# A helical minibinder against Clostridium glutaredoxin

Target, a glutaredoxin from Clostridium: MIKIYGTMICPDCEALKKRLMSECIPFEFCDFSAATQNLKDFLKIRDNHAYDSLFDPVREAGGVGIPCIVLEDGTITLDPEVLFTEED

Starting binder, 94 residues: SPLNYFLMDIVMKHPNKSTVKLIRKIARLARKAKGKDDAEEVMKEILELLKEEAEENRDDPDFVEVADEIYEYVEKALKEKAYESVLFVYVEEN

The site centered on target residues Met21 to Phe27, where a helix ends and runs into a loop, with Met1 alongside. Met21, Cys24, Ile25, Pro26 and Phe27 offered a largely nonpolar surface, bordered by polar Ser22 and acidic Glu23. The binder approached it with its first two helices and the loop between them. All structures and outcomes here were computational predictions, with no experiment behind them.

## Helix 1 and the nonpolar patch

The first variant was M8I. Binder Met8, in helix 1, lay against target Met21, Cys24, Ile25 and Phe27. Predicted affinity decreased sharply, and the substitution was dropped. The model could no longer place the binder reliably. Isoleucine is also hydrophobic, but it branches next to the backbone and is shorter, so it probably could not reach across the patch as methionine had.

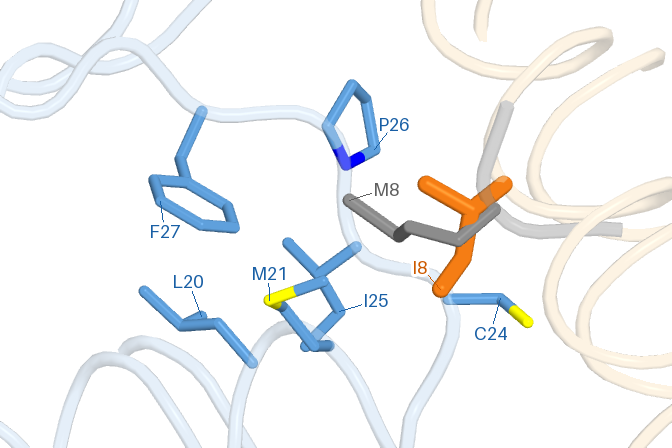
M8I near target Met21, Cys24, Ile25 and Phe27, with the old side chain in gray, the new one in orange and target residues in blue. Only one of the repeated predictions is pictured each time, with dashes for its possible hydrogen bonds; a bond that most other predictions lack is treated as absent in the text.

The next variant combined M12Y and I23S. Binder Met12 in helix 1 touched target Met1 and Pro26, while Ile23 in helix 2 rested on target Cys24. The pair was computed to be strongly unfavorable and was set aside. No dependable binding mode emerged. Serine may have given up useful nonpolar contact, or tyrosine may have fitted poorly, but their effects could not be separated.

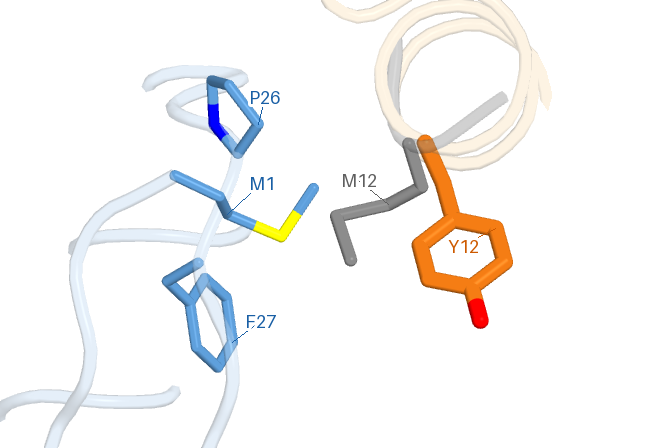
M12Y, overlaid on the earlier pose, with target Met1, Pro26 and Phe27.

N4G, Y5R and L7A then changed the start of helix 1 together. Binder Tyr5 leaned on target Met21, Asn4 grazed Met21, Ser22 and Cys24, and Leu7 only brushed Cys24. The combination was expected to hurt badly, so the starting design remained the running best. The binder's position became uncertain. Glycine tends to destabilize helices, arginine put a charge where a ring had met methionine, and alanine removed hydrophobic bulk. Any of these could have contributed.

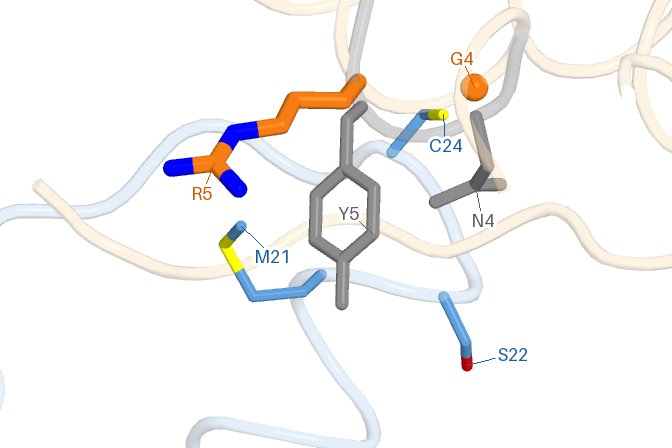
N4G and Y5R, overlaid on the earlier pose, with target Met21, Ser22 and Cys24.

## Helix 2 and the end of the target helix

A27N altered a helix 2 position where the binder's alanine had made only glancing contact with target Cys24. Predicted affinity increased greatly, and this variant became the running best. Asn27 formed a hydrogen bond to the backbone of target Ser22 and packed against Cys24. Backbone carbonyls at the end of a helix often lack partners within that helix, and a short amide side chain seemed well placed to supply one while filling the space alanine had left.

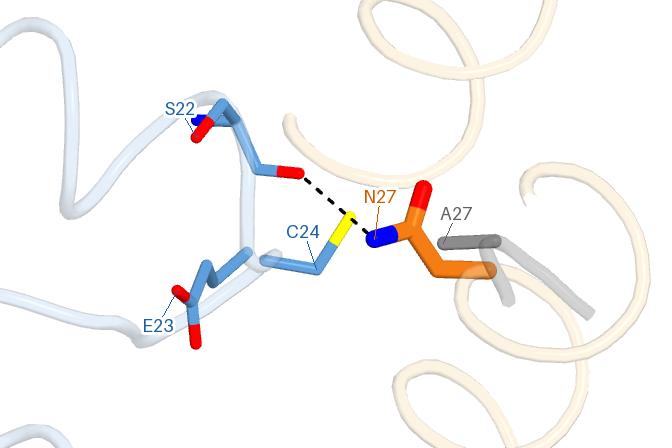
A27N beside target Ser22, Glu23 and Cys24.

V11A and R31K came next. Binder Val11 in helix 1 sat against target Pro26, and Arg31 in helix 2 was hydrogen-bonded to the Ser22 backbone. The pair was computed to be favorable, and both were carried forward. Lys31 kept the backbone bond and also engaged the Ser22 side chain. Ala11 only skimmed Cys24 and Pro26, while binder Met8 packed on target Ile25, as it had in the starting design. The added hydrogen bond may have mattered, or the smaller residue may have let helix 1 settle, but neither substitution was tried alone.

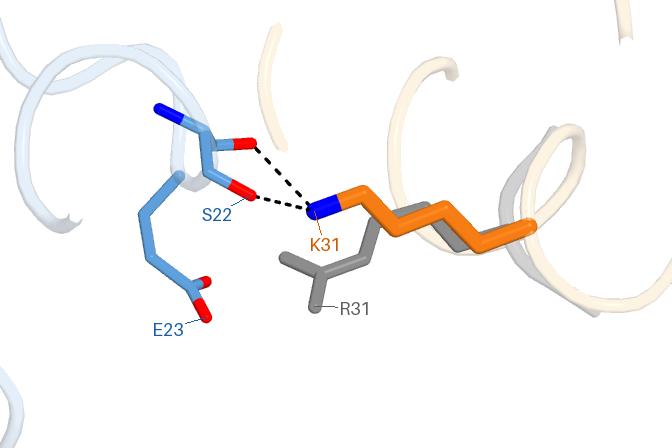
R31K beside target Ser22 and Glu23.

## Both helices around target Met21 to Phe27

M8Q replaced the binder methionine that spanned target Met21, Cys24, Ile25 and Phe27. The substitution was expected to hurt and was not kept. Gln8 still touched Met21 and Cys24 but no longer met Ile25 or Phe27. Glutamine is close to methionine in length, so its polar tip was the likely mismatch with this greasy surface.

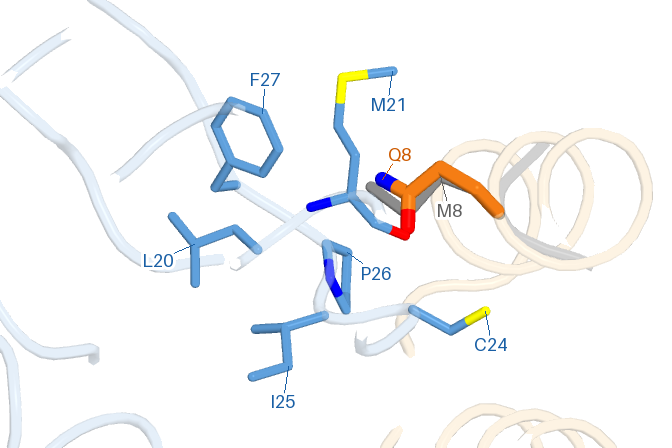
M8Q with target Met21, Cys24, Ile25 and Phe27.

Another variant paired P15M with N27W. Pro15, in the loop after binder helix 1, contacted target Met1 and Pro26, and Asn27 held the Ser22 backbone while touching Cys24. Predicted affinity decreased steeply, and both were discarded. The complex had no trustworthy arrangement. Tryptophan may have been too large for the asparagine's niche, and removing proline may have loosened the loop.

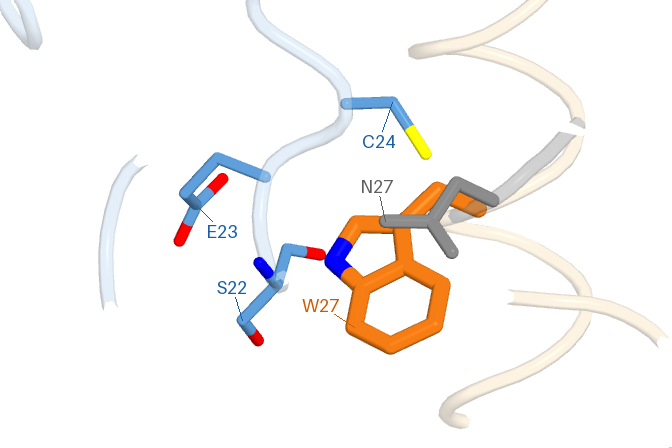
N27W, overlaid on the earlier pose, with target Ser22, Glu23 and Cys24.

N27Q lengthened that same binder side chain, the partner of target Ser22 and Cys24, by a single methylene. It was computed to be highly unfavorable, so Asn27 stayed. Gln27 kept the Ser22 backbone bond and packed on both Glu23 and Cys24, but contacts disappeared elsewhere. Binder Asn4 lost a hydrogen bond that it had by then formed to the target Met21 backbone, Met8 left Ile25, and Arg24 left Cys24. The longer side chain apparently kept its own bond at the price of shifting the binder.

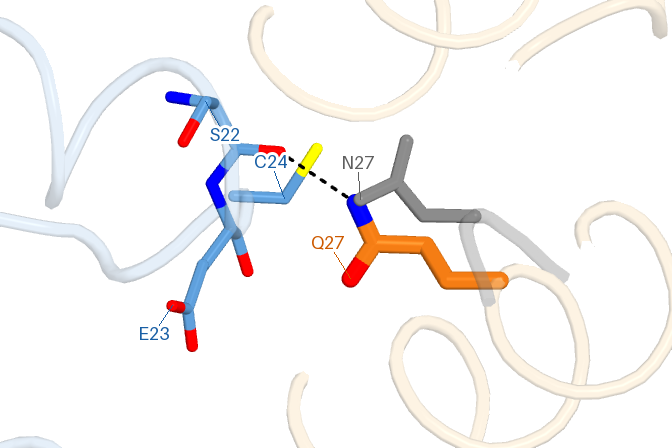
N27Q with target Ser22, Glu23 and Cys24.

M8S and M12K exchanged two methionines on binder helix 1. Met8 covered the patch from target Met21 to Phe27, and Met12 lay on Met1 and Pro26. Together they were expected to hurt severely and were rejected. No convincing complex was modelled. A small polar residue and a charged one probably left the nonpolar surface poorly covered, although the share of each was unknown.

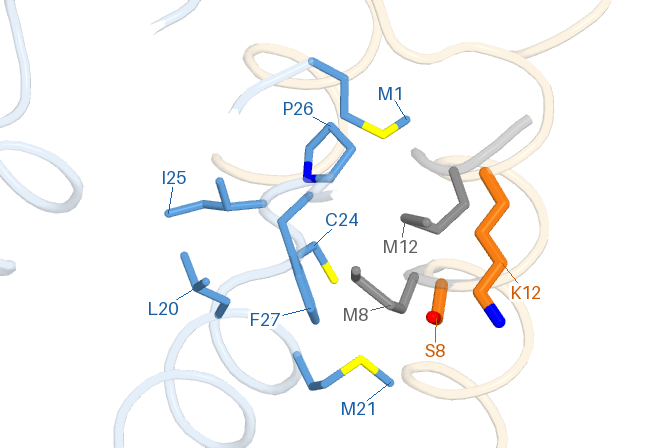
M8S and M12K, overlaid on the earlier pose, with target Met1, Met21, Cys24, Ile25, Pro26 and Phe27.

N4Y addressed the near end of helix 1, where Asn4 of the running best was hydrogen-bonded to the backbones of target Met21 and Ser22. A large decrease in predicted affinity followed, and asparagine was retained. The docking became unreliable. Tyrosine can donate a hydrogen bond, but its hydroxyl sits beyond a rigid ring, probably too far out to replace the compact amide.

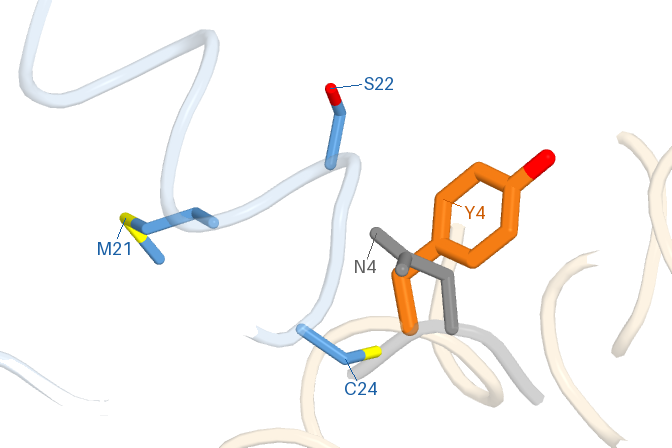
N4Y near target Met21, Ser22 and Cys24.

N4F placed a purely nonpolar ring at the same position, in place of the amide that bonded to target Met21 and Ser22. This was computed to be very unfavorable and was not adopted. Again the binder had no well-defined placement. With or without a hydroxyl, an aromatic ring seemed too bulky here and unable to satisfy the target backbone.

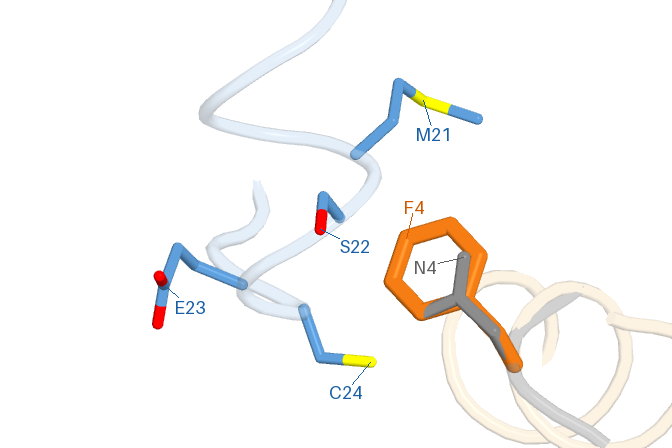
N4F, overlaid on the earlier pose, with target Met21, Ser22, Glu23 and Cys24.

R24L changed a helix 2 residue with several roles. Binder Arg24 formed a salt bridge with target Glu23, hydrogen-bonded to its backbone, and lay along Cys24 and Ile25. Predicted affinity decreased drastically, so arginine remained. The model found no settled pose. Leucine could in principle provide packing, but it had neither the charge nor the donor groups to engage Glu23.

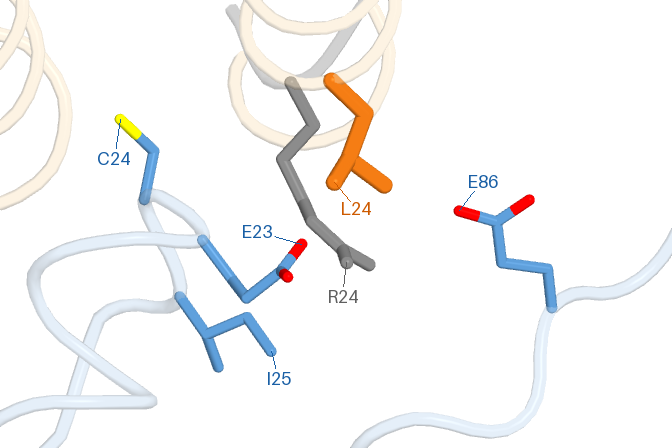
R24L, overlaid on the earlier pose, with target Glu23, Cys24, Ile25 and Glu86.

M8F, M12Q and A77I were introduced together. Binder Met8 contacted target Met21, Cys24, Ile25 and Phe27, Met12 contacted Met1 and Pro26, and Ala77 in helix 4 had no lasting contact with the target. The set was expected to help, and all three entered the running best. Phe8 packed on Met21, Cys24 and Phe27, though not Ile25. Gln12 gave up Met1, stayed on Pro26 and added a hydrogen bond to the Phe27 backbone. Binder Ala11 now packed on Pro26, while Ile77 stayed clear of the target. A broad ring on the nonpolar patch and an amide at exposed backbone were both plausible gains, but no single substitution could be credited.

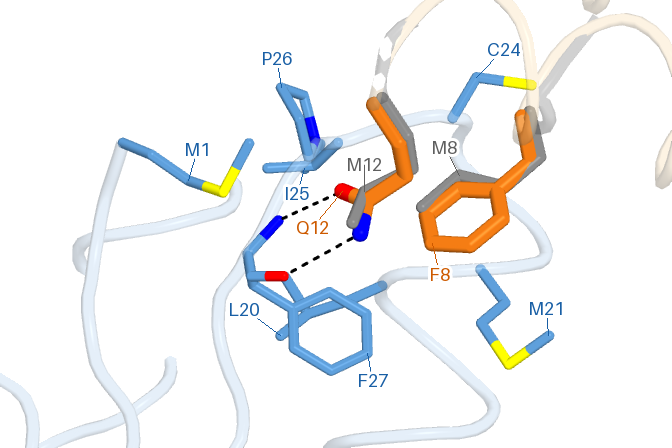
M8F and M12Q with target Met1, Met21, Cys24, Ile25, Pro26 and Phe27.

## Binder helices 3 and 4

E52K and E69A removed two negative charges from binder helices 3 and 4. Neither glutamate had persistently touched the target. Predicted affinity was essentially unchanged, and the running best was left as it stood. The new residues also made no regular contact, which suggested that these charges mattered little to the site.

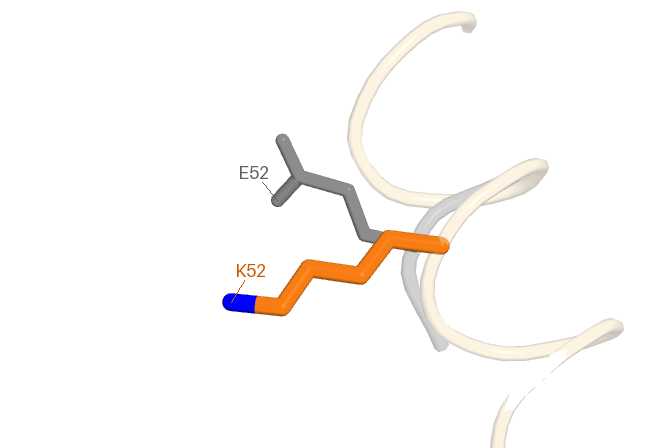
E52K, with no target residue near enough to be drawn.

E69A was then tried alone, at the same binder glutamate away from the interface. It was computed to be roughly neutral and was not carried forward. Ala69 likewise stayed off the target, making it unlikely that the previous pair had concealed large opposing effects.

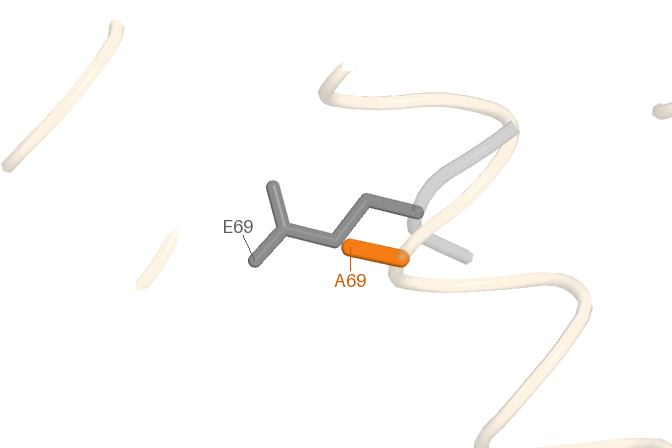
E69A, with no target residue within drawing range.

## The region around target Glu23 and Cys24

L7F was combined with R24K. Binder Leu7 lay just within reach of target Cys24, while Arg24 bound Glu23 through both charge and backbone and rested on Cys24 and Ile25. The variant was expected to hurt and was passed over. Phe7 still only grazed Cys24. Lys24 made merely faint contact with Glu23, Cys24, Ile25 and Glu86, and binder Ala11 lost its packing on Pro26. Lysine preserved the charge but probably lacked the reach and multiple donors of arginine's guanidinium group, although a contribution from Phe7 could not be excluded.

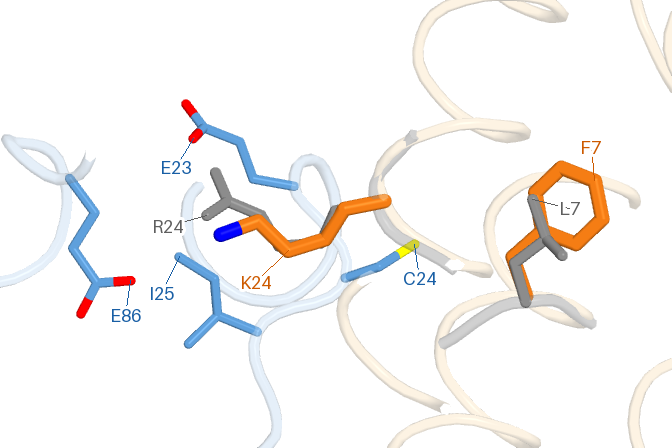
R24K and L7F with target Glu23, Cys24, Ile25 and Glu86.

R24E reversed the charge of the binder arginine that paired with target Glu23 and lay over Cys24 and Ile25. It was computed to be strongly unfavorable, and Arg24 was kept. Glu24 made no sustained contact with the target, probably because the nearby acidic residues repelled it. Binder Lys31 took up a salt bridge with Glu23 but lost its bond to the Ser22 side chain, and this rearrangement did not make up the deficit.

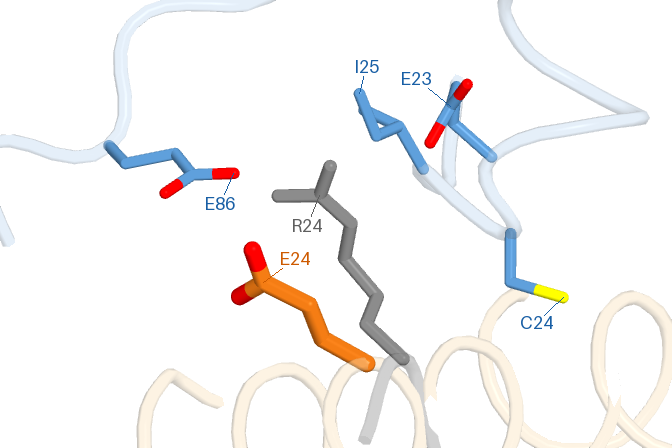
R24E with target Glu23, Cys24, Ile25 and Glu86.

## What this target wants from a binder

The best design overall carried M8F, V11A, M12Q, A27N, R31K and A77I. Its interface was modelled with confidence, and its predicted affinity was far above that of the start.

Final binder: SPLNYFLFDIAQKHPNKSTVKLIRKINRLAKKAKGKDDAEEVMKEILELLKEEAEENRDDPDFVEVADEIYEYVEKILKEKAYESVLFVYVEEN

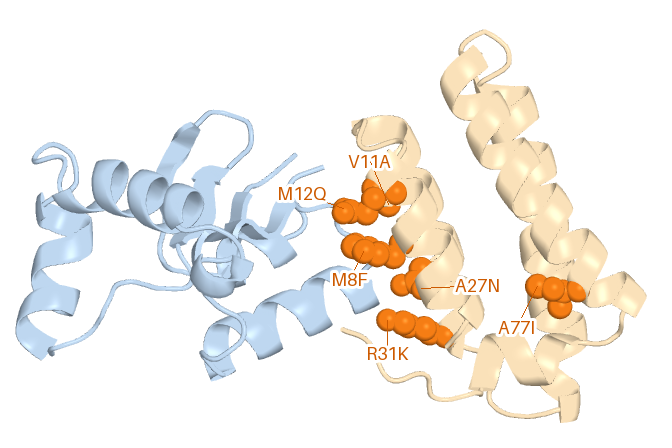
The whole final complex, with the target in pale blue, the binder in pale orange and side chains that differ from the start as orange spheres.

The predictions favored a nonpolar center ringed by precisely sized hydrogen-bonding groups. Binder position 8 called for a hydrophobic side chain with reach, methionine or, in the final combination, phenylalanine, over target Met21, Cys24 and Phe27. Binder Tyr5 on Met21, Ile23 on Cys24, and Ala11, Pro15 and Val20 around Pro26 completed the packing, with Glu93 resting on target Lys18 and Met21.

Around that center, the predictions preferred asparagine at binder positions 4 and 27 for the backbone at the end of the target helix, and arginine at 24 for target Glu23. Lys31 at target Ser22 and Gln12 at the Phe27 backbone belonged to favorable combinations, without individual evidence.

The choices to avoid, as computed, were isoleucine or glutamine at 8, aromatic rings at 4, even a slightly longer amide at 27, and a nonpolar or acidic residue at 24, where lysine was also doubtful. The charge changes tried away from the interface offered no predicted gain.